Engineer: This site on the tail fiber protein puts a hydrophobic patch of phenylalanines and a leucine beside an acidic loop. A nanobody has to cover the first while finding polar partners for the second.

The target is: MTHLFKTEHFTILEVTDPVATKDGMINLTVTFEGLGKFPFTASQDDTEIHGLWLHGEALRGTFGPVAEYERPLPTLQDLQEELDKILPDVYLGLATSEEVELAKLLRIQIKAMTA

The starting nanobody is: QVQLVESGGGLVQAGGSLRLSCAASGRTISTYDMGWFRQAQGKEREFVATITSRDGSPYYTNSVKGRFTISRDDATNTVYLQMNSLKPEDTAIYYCAAGPPYPGGFRPPGPGYDYWGQGTQVTVSS

The two are predicted to dock like this:
């Protein structure tokens, strides 16, 4: 019988689909013998031995490459906040050419979301 | 410091339904992960269902998926297990348990549950 991790109370048979979270944790799918498959969030701050083991092994690549966290698309509020950081310098003539172009792109996207 | 008292067990015919309740006292259960476990005569205690405190995510062992539903009502300090389509294999003493919130989500069976009820008998006749 092949197992990945065993305690007195449970046995882990398989771990798949590691995906990073934005907070430095790793989401996994863990198969427990006799129980089924469950989503699991592994972190370096886990309070149990198996959780710490899952996190460490995932980082080492034991369960395959960890897929990168997919950032959610920016909301209208996110875009407006970024624009508001730049606009005072644009109005005062202090913005770099990159900041001016960013302000233009943000404004175009905001208009598209509010049309 | 948390007291757990199960109720709602009894004798039911196969195909029937029962709803178990777990009344908690001493502290609110709002920050506890809650679970139901069962022990049939001659067998080890086994995981049935859990529900997290963080976001109310339920988890079920494979043999009860689609038939049992765990829920919590933090305002009444009570956890429920709705058991439908009962089978003779579901016959067991059912225990309510409480543990601290687990960062991994699903907490596998083991010593992480600090508080246990006395159990309620469920008997499913054929």
């Amino acid at each position: 019988m092949t197992h990945l991790f065993k305690t007195e109370h449970f046995t882990i048979l398989e771990v798949t689909d590691p995906v990073a979270t934005k907070d430095g944790m790793i989401n996994l799918t863990v198969t427990f013998e006799g129980l089924g498959k469950f989503p699991f969030t592994a972190s370096q701050d886990d309070t149990e031995i198996h959780g710490l083991w899952l996190h460490g092994e995932a980082l080492r690549g034991t369960f395959g490459p960890v897929a990168e966290y997919e950032r959610p698309l920016p909301t209208l509020q996110d875009l407006q906040e970024e624009l508001d950081k730049i606009l005072p310098d644009v109005y005062l003539g202090l913005a770099t050419s990159e900041e001016v172009e960013l302000a233009k792109l943000l404004r175009i996207q905001i208009k598209a979301m509010t049309a | 410091q948390v007291q757990l008292v199960e109720s709602g067990g009894g004798l039911v015919q196969a195909g029937g339904s029962l709803r178990l309740s777990c009344a908690a006292s001493g502290r609110t259960i709002s920050t506890y992960d809650m679970g139901w476990f069962r022990q049939a005569q001659g067998k080890e205690r086994e995981f049935v269902a859990t529900i997290t405190s963080r976001d109310g995510s339920p988890y079920y062992t494979n043999s009860v998926k689609g038939r049992f539903t765990i829920s919590r009502d933090d305002a009444t300090n009570t956890v429920y297990l709705q058991m439908n389509s009962l089978k003779p294999e579901d016959t067991a003493i059912y225990y309510c348990a409480a543990g601290p919130p687990y960062p991994g989500g699903f907490r596998p069976p083991g010593p992480g549950y600090d508080y246990w009820g006395q159990g309620t008998q469920v008997t499913v006749s054929s």

Analyst: All structures and outcomes here are computed predictions, and real binding may differ. Numbering runs sequentially along each chain, without an antibody scheme.

Engineer: The starting design is our template, meaning the best so far. What do G104A and R107K do together in its CDR3?

Analyst: Predicted affinity falls sharply. In the template, G104 makes a backbone-to-backbone hydrogen bond with target T41, and R107 forms a salt bridge with target E48. The variant has no reliable placement. An added methyl may crowd the backbone pairing, or lysine may bridge less well, but the effects can't be separated.

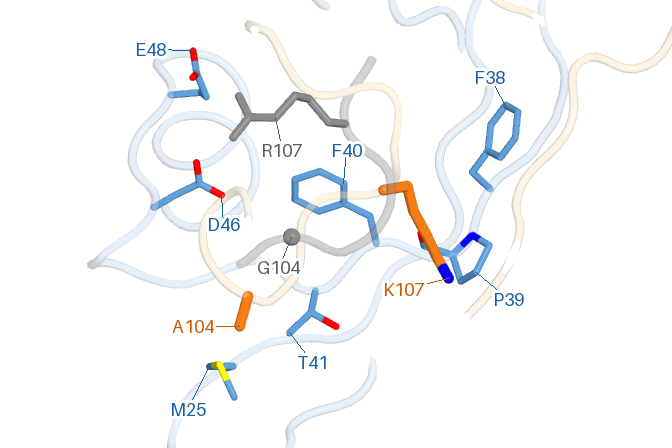
G104A and R107K are overlaid on the template's pose near target T41 and E48, with old side chains gray, new ones orange and target residues blue. Each close-up shows one of several predicted models, with close polar atoms joined by dashes; the text goes by what most predictions agree on, which may be fewer bonds.

Engineer: What about Y102R with P108F, also in CDR3?

Analyst: There is a large fall in predicted affinity. Binder Y102 lies against target F40, D46 and E48 and hydrogen-bonds to D46 and H50, while binder P108 nestles against target F10, F32 and H50. The new contacts are uncertain, and either losing the phenol or enlarging the proline could be responsible.

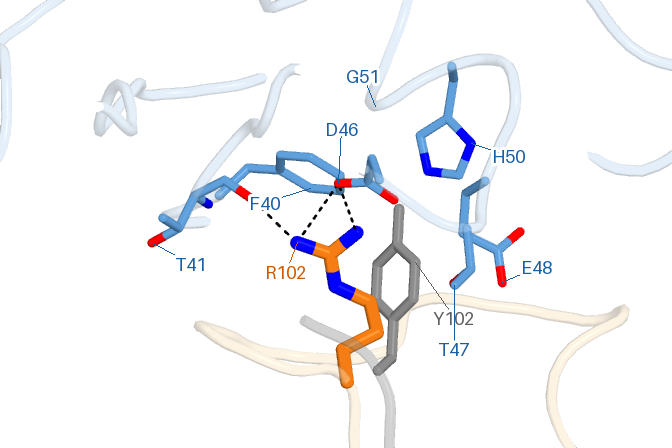
Y102R is shown with target F40, D46, E48 and H50.

Engineer: And Y102N alone?

Analyst: Modelled affinity falls steeply, with no dependable pose. Asparagine can form hydrogen bonds, but it probably can't reach tyrosine's partners or cover target F40 as the ring does.

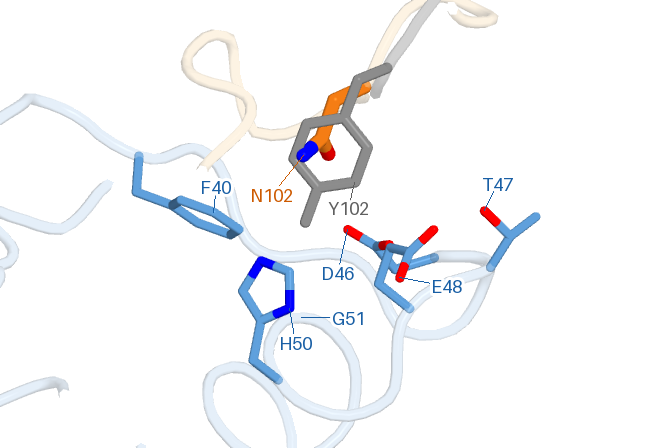
Y102N appears beside target F40, D46 and H50.

Engineer: Further along CDR3, how does F106I fare?

Analyst: Affinity is predicted to fall a long way. Binder F106 rests against target F32 and F38, and isoleucine's position is unresolved. It is still hydrophobic, so the flat aromatic shape may be what matters.

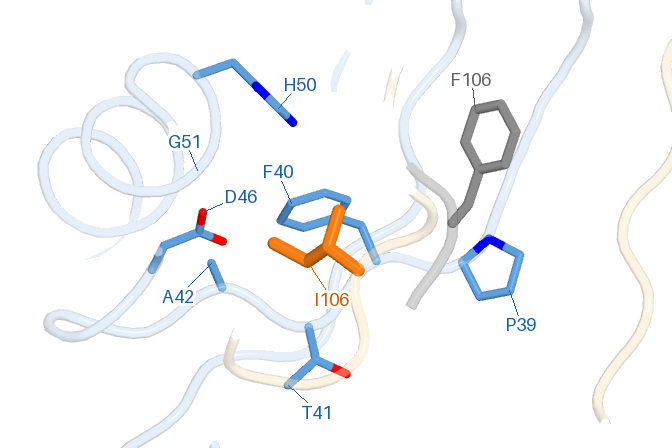
F106I is overlaid on the template's pose, with target P39, F40 and T41 drawn.

Engineer: Suppose F106L comes with Y59S in CDR2.

Analyst: That variant's predicted affinity falls heavily, and its placement is unclear. Binder Y59 normally covers target F38 and P39, so both substitutions remove a ring from around target F38. Either loss might suffice.

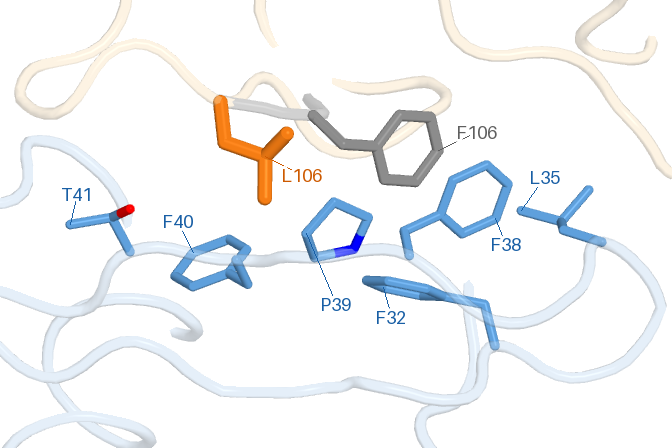
F106L is superimposed on the template's pose near target F32, L35 and F38.

Engineer: What does P109L do in CDR3?

Analyst: It brings a steep fall in computed affinity. Binder P109 touches target L35, whereas the leucine variant finds no settled pose. Proline restricts the backbone, so it may shape the loop as well as supply a compact contact.

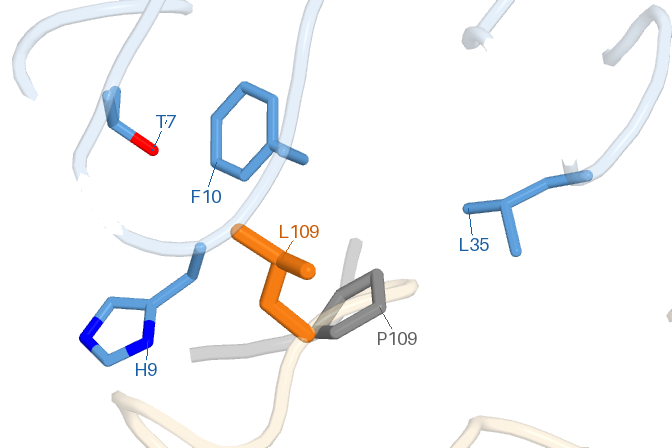
P109L is laid onto the template's pose near target H9, F10 and L35.

Engineer: What does P103K do in the same loop?

Analyst: Predicted affinity rises. The proline leans on target D46, while the lysine forms a salt bridge with target D45. A long, positive side chain plausibly suits this acidic loop, and this proline appears dispensable. The P103K variant becomes the template.

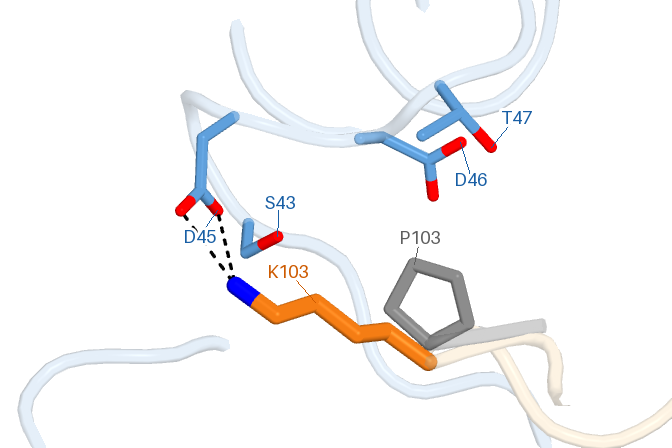
P103K is shown with target S43, D45, D46 and T47.

Engineer: On that template, how about Y102L?

Analyst: Expected affinity falls sharply, leaving no trustworthy pose. Leucine offers hydrophobic bulk, but its side chain can't hydrogen-bond to target D46 and H50. Taken with asparagine, this suggests the position needs both packing and a polar tip.

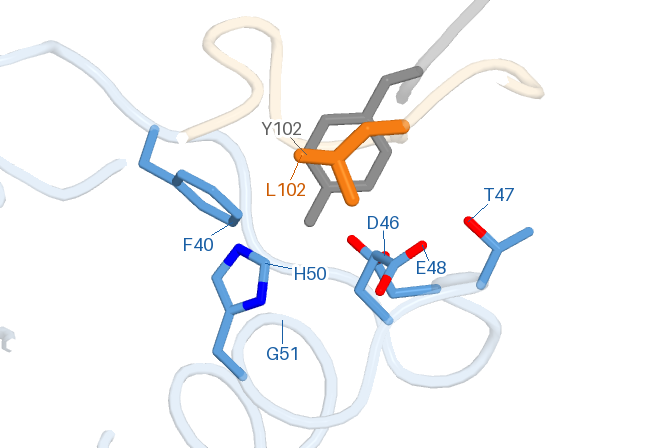
Y102L appears with target F40, D46, E48 and H50.

Engineer: And Y102H together with F106Y?

Analyst: A large fall in affinity is predicted. Both positions stay aromatic, yet the variant can't be placed reliably. Histidine may be too short to reach target D46 and H50, and the new hydroxyl may disturb packing against target F32 and F38. This pair doesn't isolate either effect.

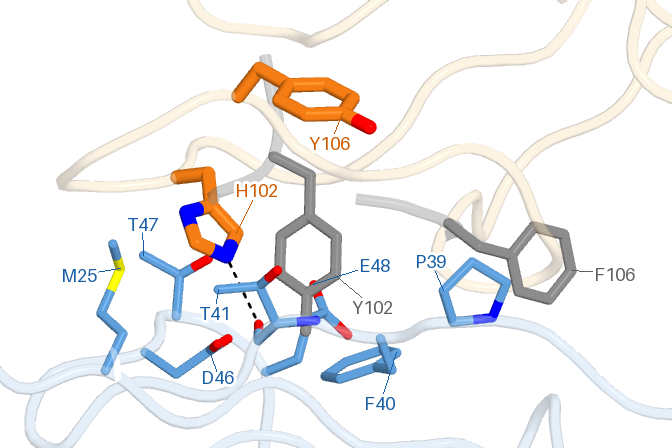
Y102H and F106Y are shown with target P39, F40, D46 and E48.

Engineer: What happens to P109L now that the binder carries K103?

Analyst: Predicted affinity again falls far below the template's. No clear contact replaces the proline's with target L35, and the lysine apparently doesn't compensate.

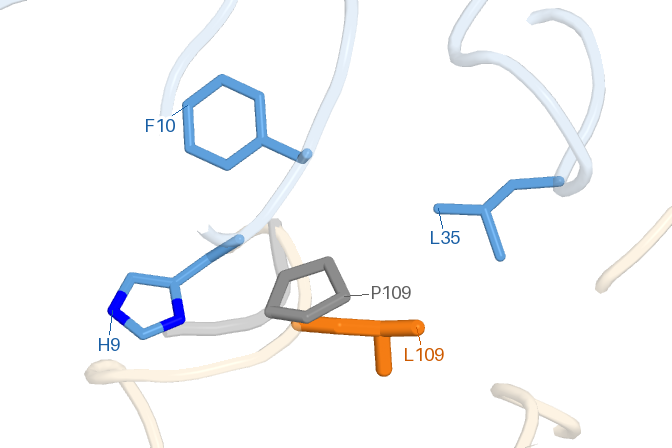
P109L is drawn beside target H9, F10 and L35.

Engineer: How does G104R fare?

Analyst: Modelled affinity falls greatly, and the pose is uncertain. Glycine's lack of a side chain probably lets its backbone approach target T41, which would also fit the variant containing G104A. Positive charge near the acidic loop seems to help only in a suitable position.

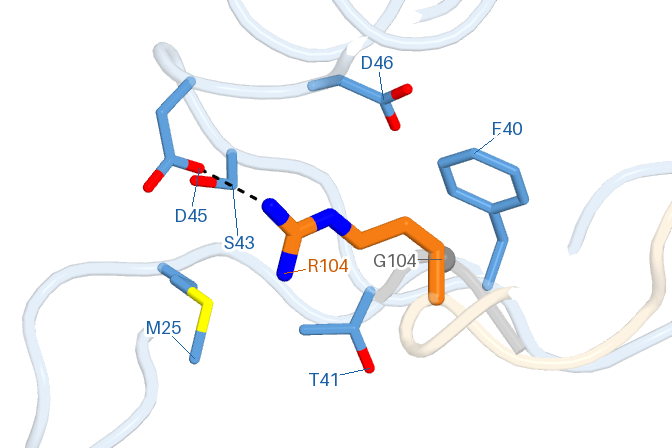
G104R appears near target T41, D45 and D46.

Engineer: How about R54S in CDR2 with G99S in CDR3?

Analyst: The pair gives a rise in predicted affinity. Binder R54 only grazes target T41, G99 has no persistent target contact, and neither serine gains one. Elsewhere, binder Y102 adds packing against target H50, and binder F106 against target L35. The loops may settle differently, but direct contacts don't explain the gain, and neither substitution can take sole credit. Both join K103 in the template.

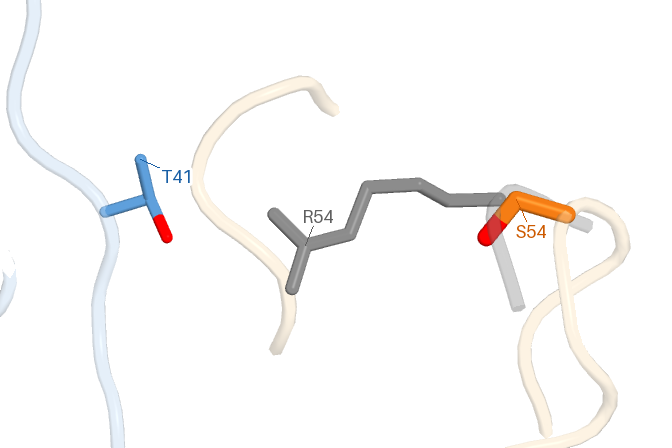
R54S is shown with target T41.

Engineer: What does F106Y do by itself?

Analyst: Computed affinity falls steeply. The template's phenylalanine sits among target F32, L35 and F38, while the variant has no convincing pose. The only addition is a hydroxyl, which may be too bulky there or costly to bury without a partner.

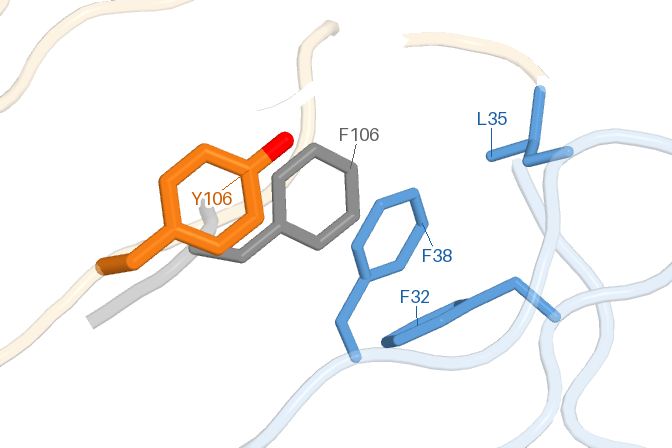
F106Y is overlaid on the template's pose beside target F32, L35 and F38.

Engineer: And F106V?

Analyst: Here too the predicted fall in affinity is large, with no secure placement. Valine is probably too short to span target F32, L35 and F38. Like isoleucine, it offers a branched shape in place of a flat ring.

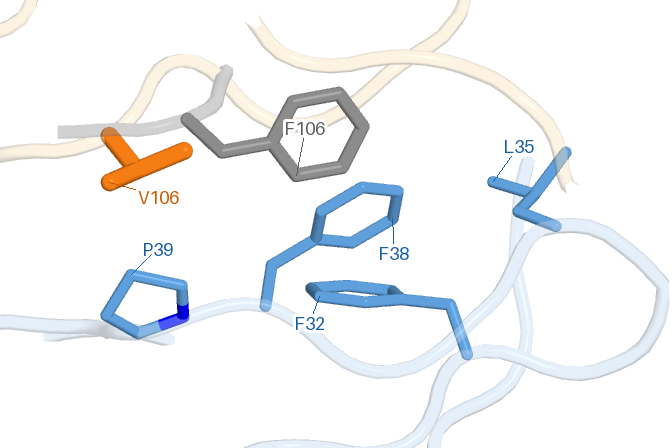
F106V is laid onto the template's pose near target F32, L35, F38 and P39.

Engineer: What if G104R and F106Y are combined?

Analyst: Expected affinity falls heavily, as it does with each alone. The new contacts are unresolved, but the pair probably disturbs both the backbone bond to target T41 and the fit against the hydrophobic patch.

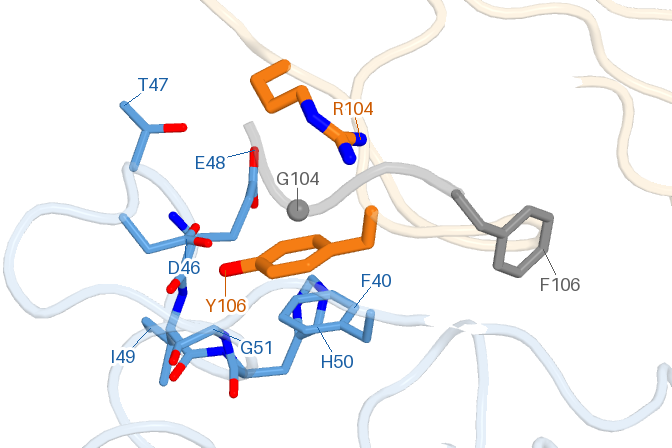
G104R and F106Y are superimposed on the template's pose, with target F40, D46, E48 and H50 drawn.

Engineer: How does Y102S compare with the template?

Analyst: Its predicted affinity falls sharply, and no reliable pose emerges. Serine keeps a hydroxyl but loses the ring that lies against target F40, D46, E48 and H50. That ring presumably also carries the hydroxyl out to its partners.

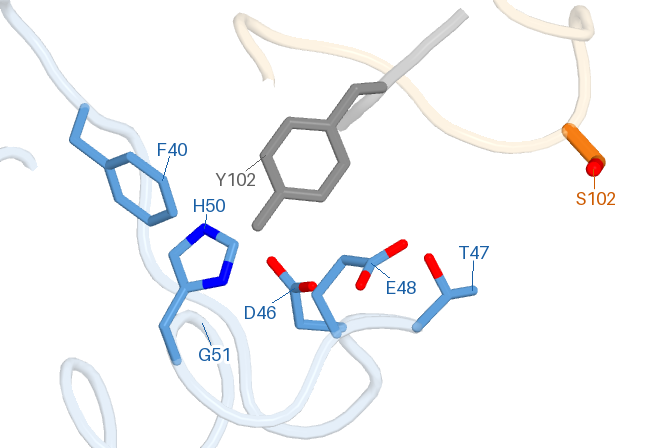
Y102S is overlaid on the template's pose near target F40, D46, E48 and H50.

Engineer: What about R107G?

Analyst: Affinity is modelled to fall a long way, with the binder's placement in doubt. Glycine can't form the salt bridge to target E48 and may loosen the loop. The earlier lysine came with G104A, so whether charge alone suffices remains open.

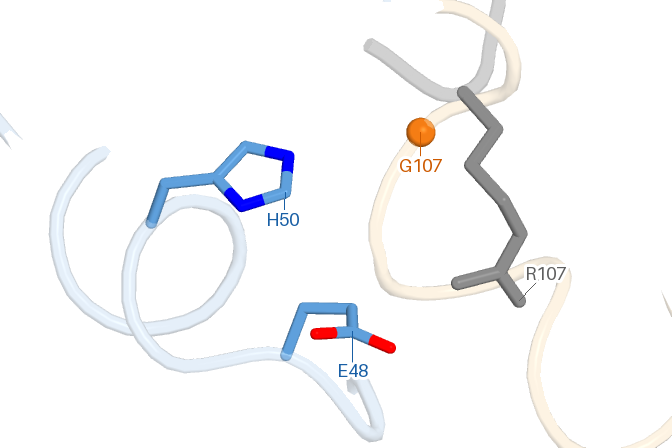
R107G is laid onto the template's pose beside target E48 and H50.

Engineer: Which design comes out best overall?

Analyst: The one carrying R54S, G99S and P103K. Its predicted affinity is far above the starting design's, though the modelled interface is only moderately certain.

Its sequence is: QVQLVESGGGLVQAGGSLRLSCAASGRTISTYDMGWFRQAQGKEREFVATITSSDGSPYYTNSVKGRFTISRDDATNTVYLQMNSLKPEDTAIYYCAASPPYKGGFRPPGPGYDYWGQGTQVTVSS

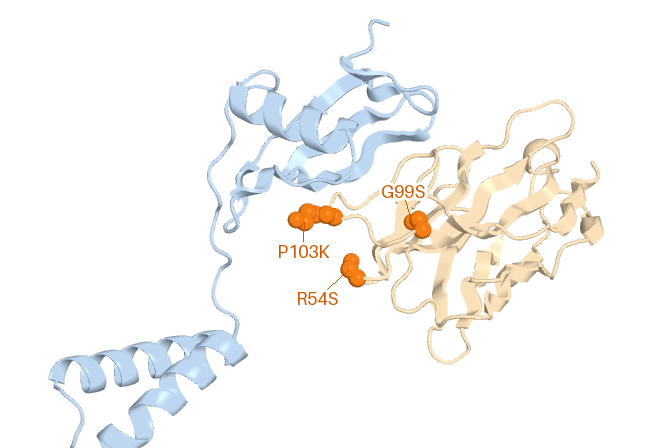
The whole final complex shows the target in pale blue and the binder in pale orange, with the side chains from R54S, G99S and P103K as orange spheres.

Engineer: So what does this target want from a binder?

Analyst: The predictions favor a CDR3 that serves both parts of the site. On the hydrophobic side, that means phenylalanine at binder 106 against target F32, L35 and F38, and proline at binder 109. Toward the acidic loop, it means tyrosine at binder 102 for packing and hydrogen bonds, with binder K103 and R107 pairing with target D45 and E48 respectively. Between them, glycine at binder 104 bonds to the backbone of target T41.

Binder Y59, P108, P111 and framework residues F47 and N62 add contacts, though no variant tests them individually. Serines at binder 54 and 99 are favored as a pair, perhaps indirectly. The predictions argue against keeping only bulk or only polarity at binder 102, putting a large side chain at 104, using a branched or hydroxylated one at 106, removing the side chain at 107, or placing leucine at 109.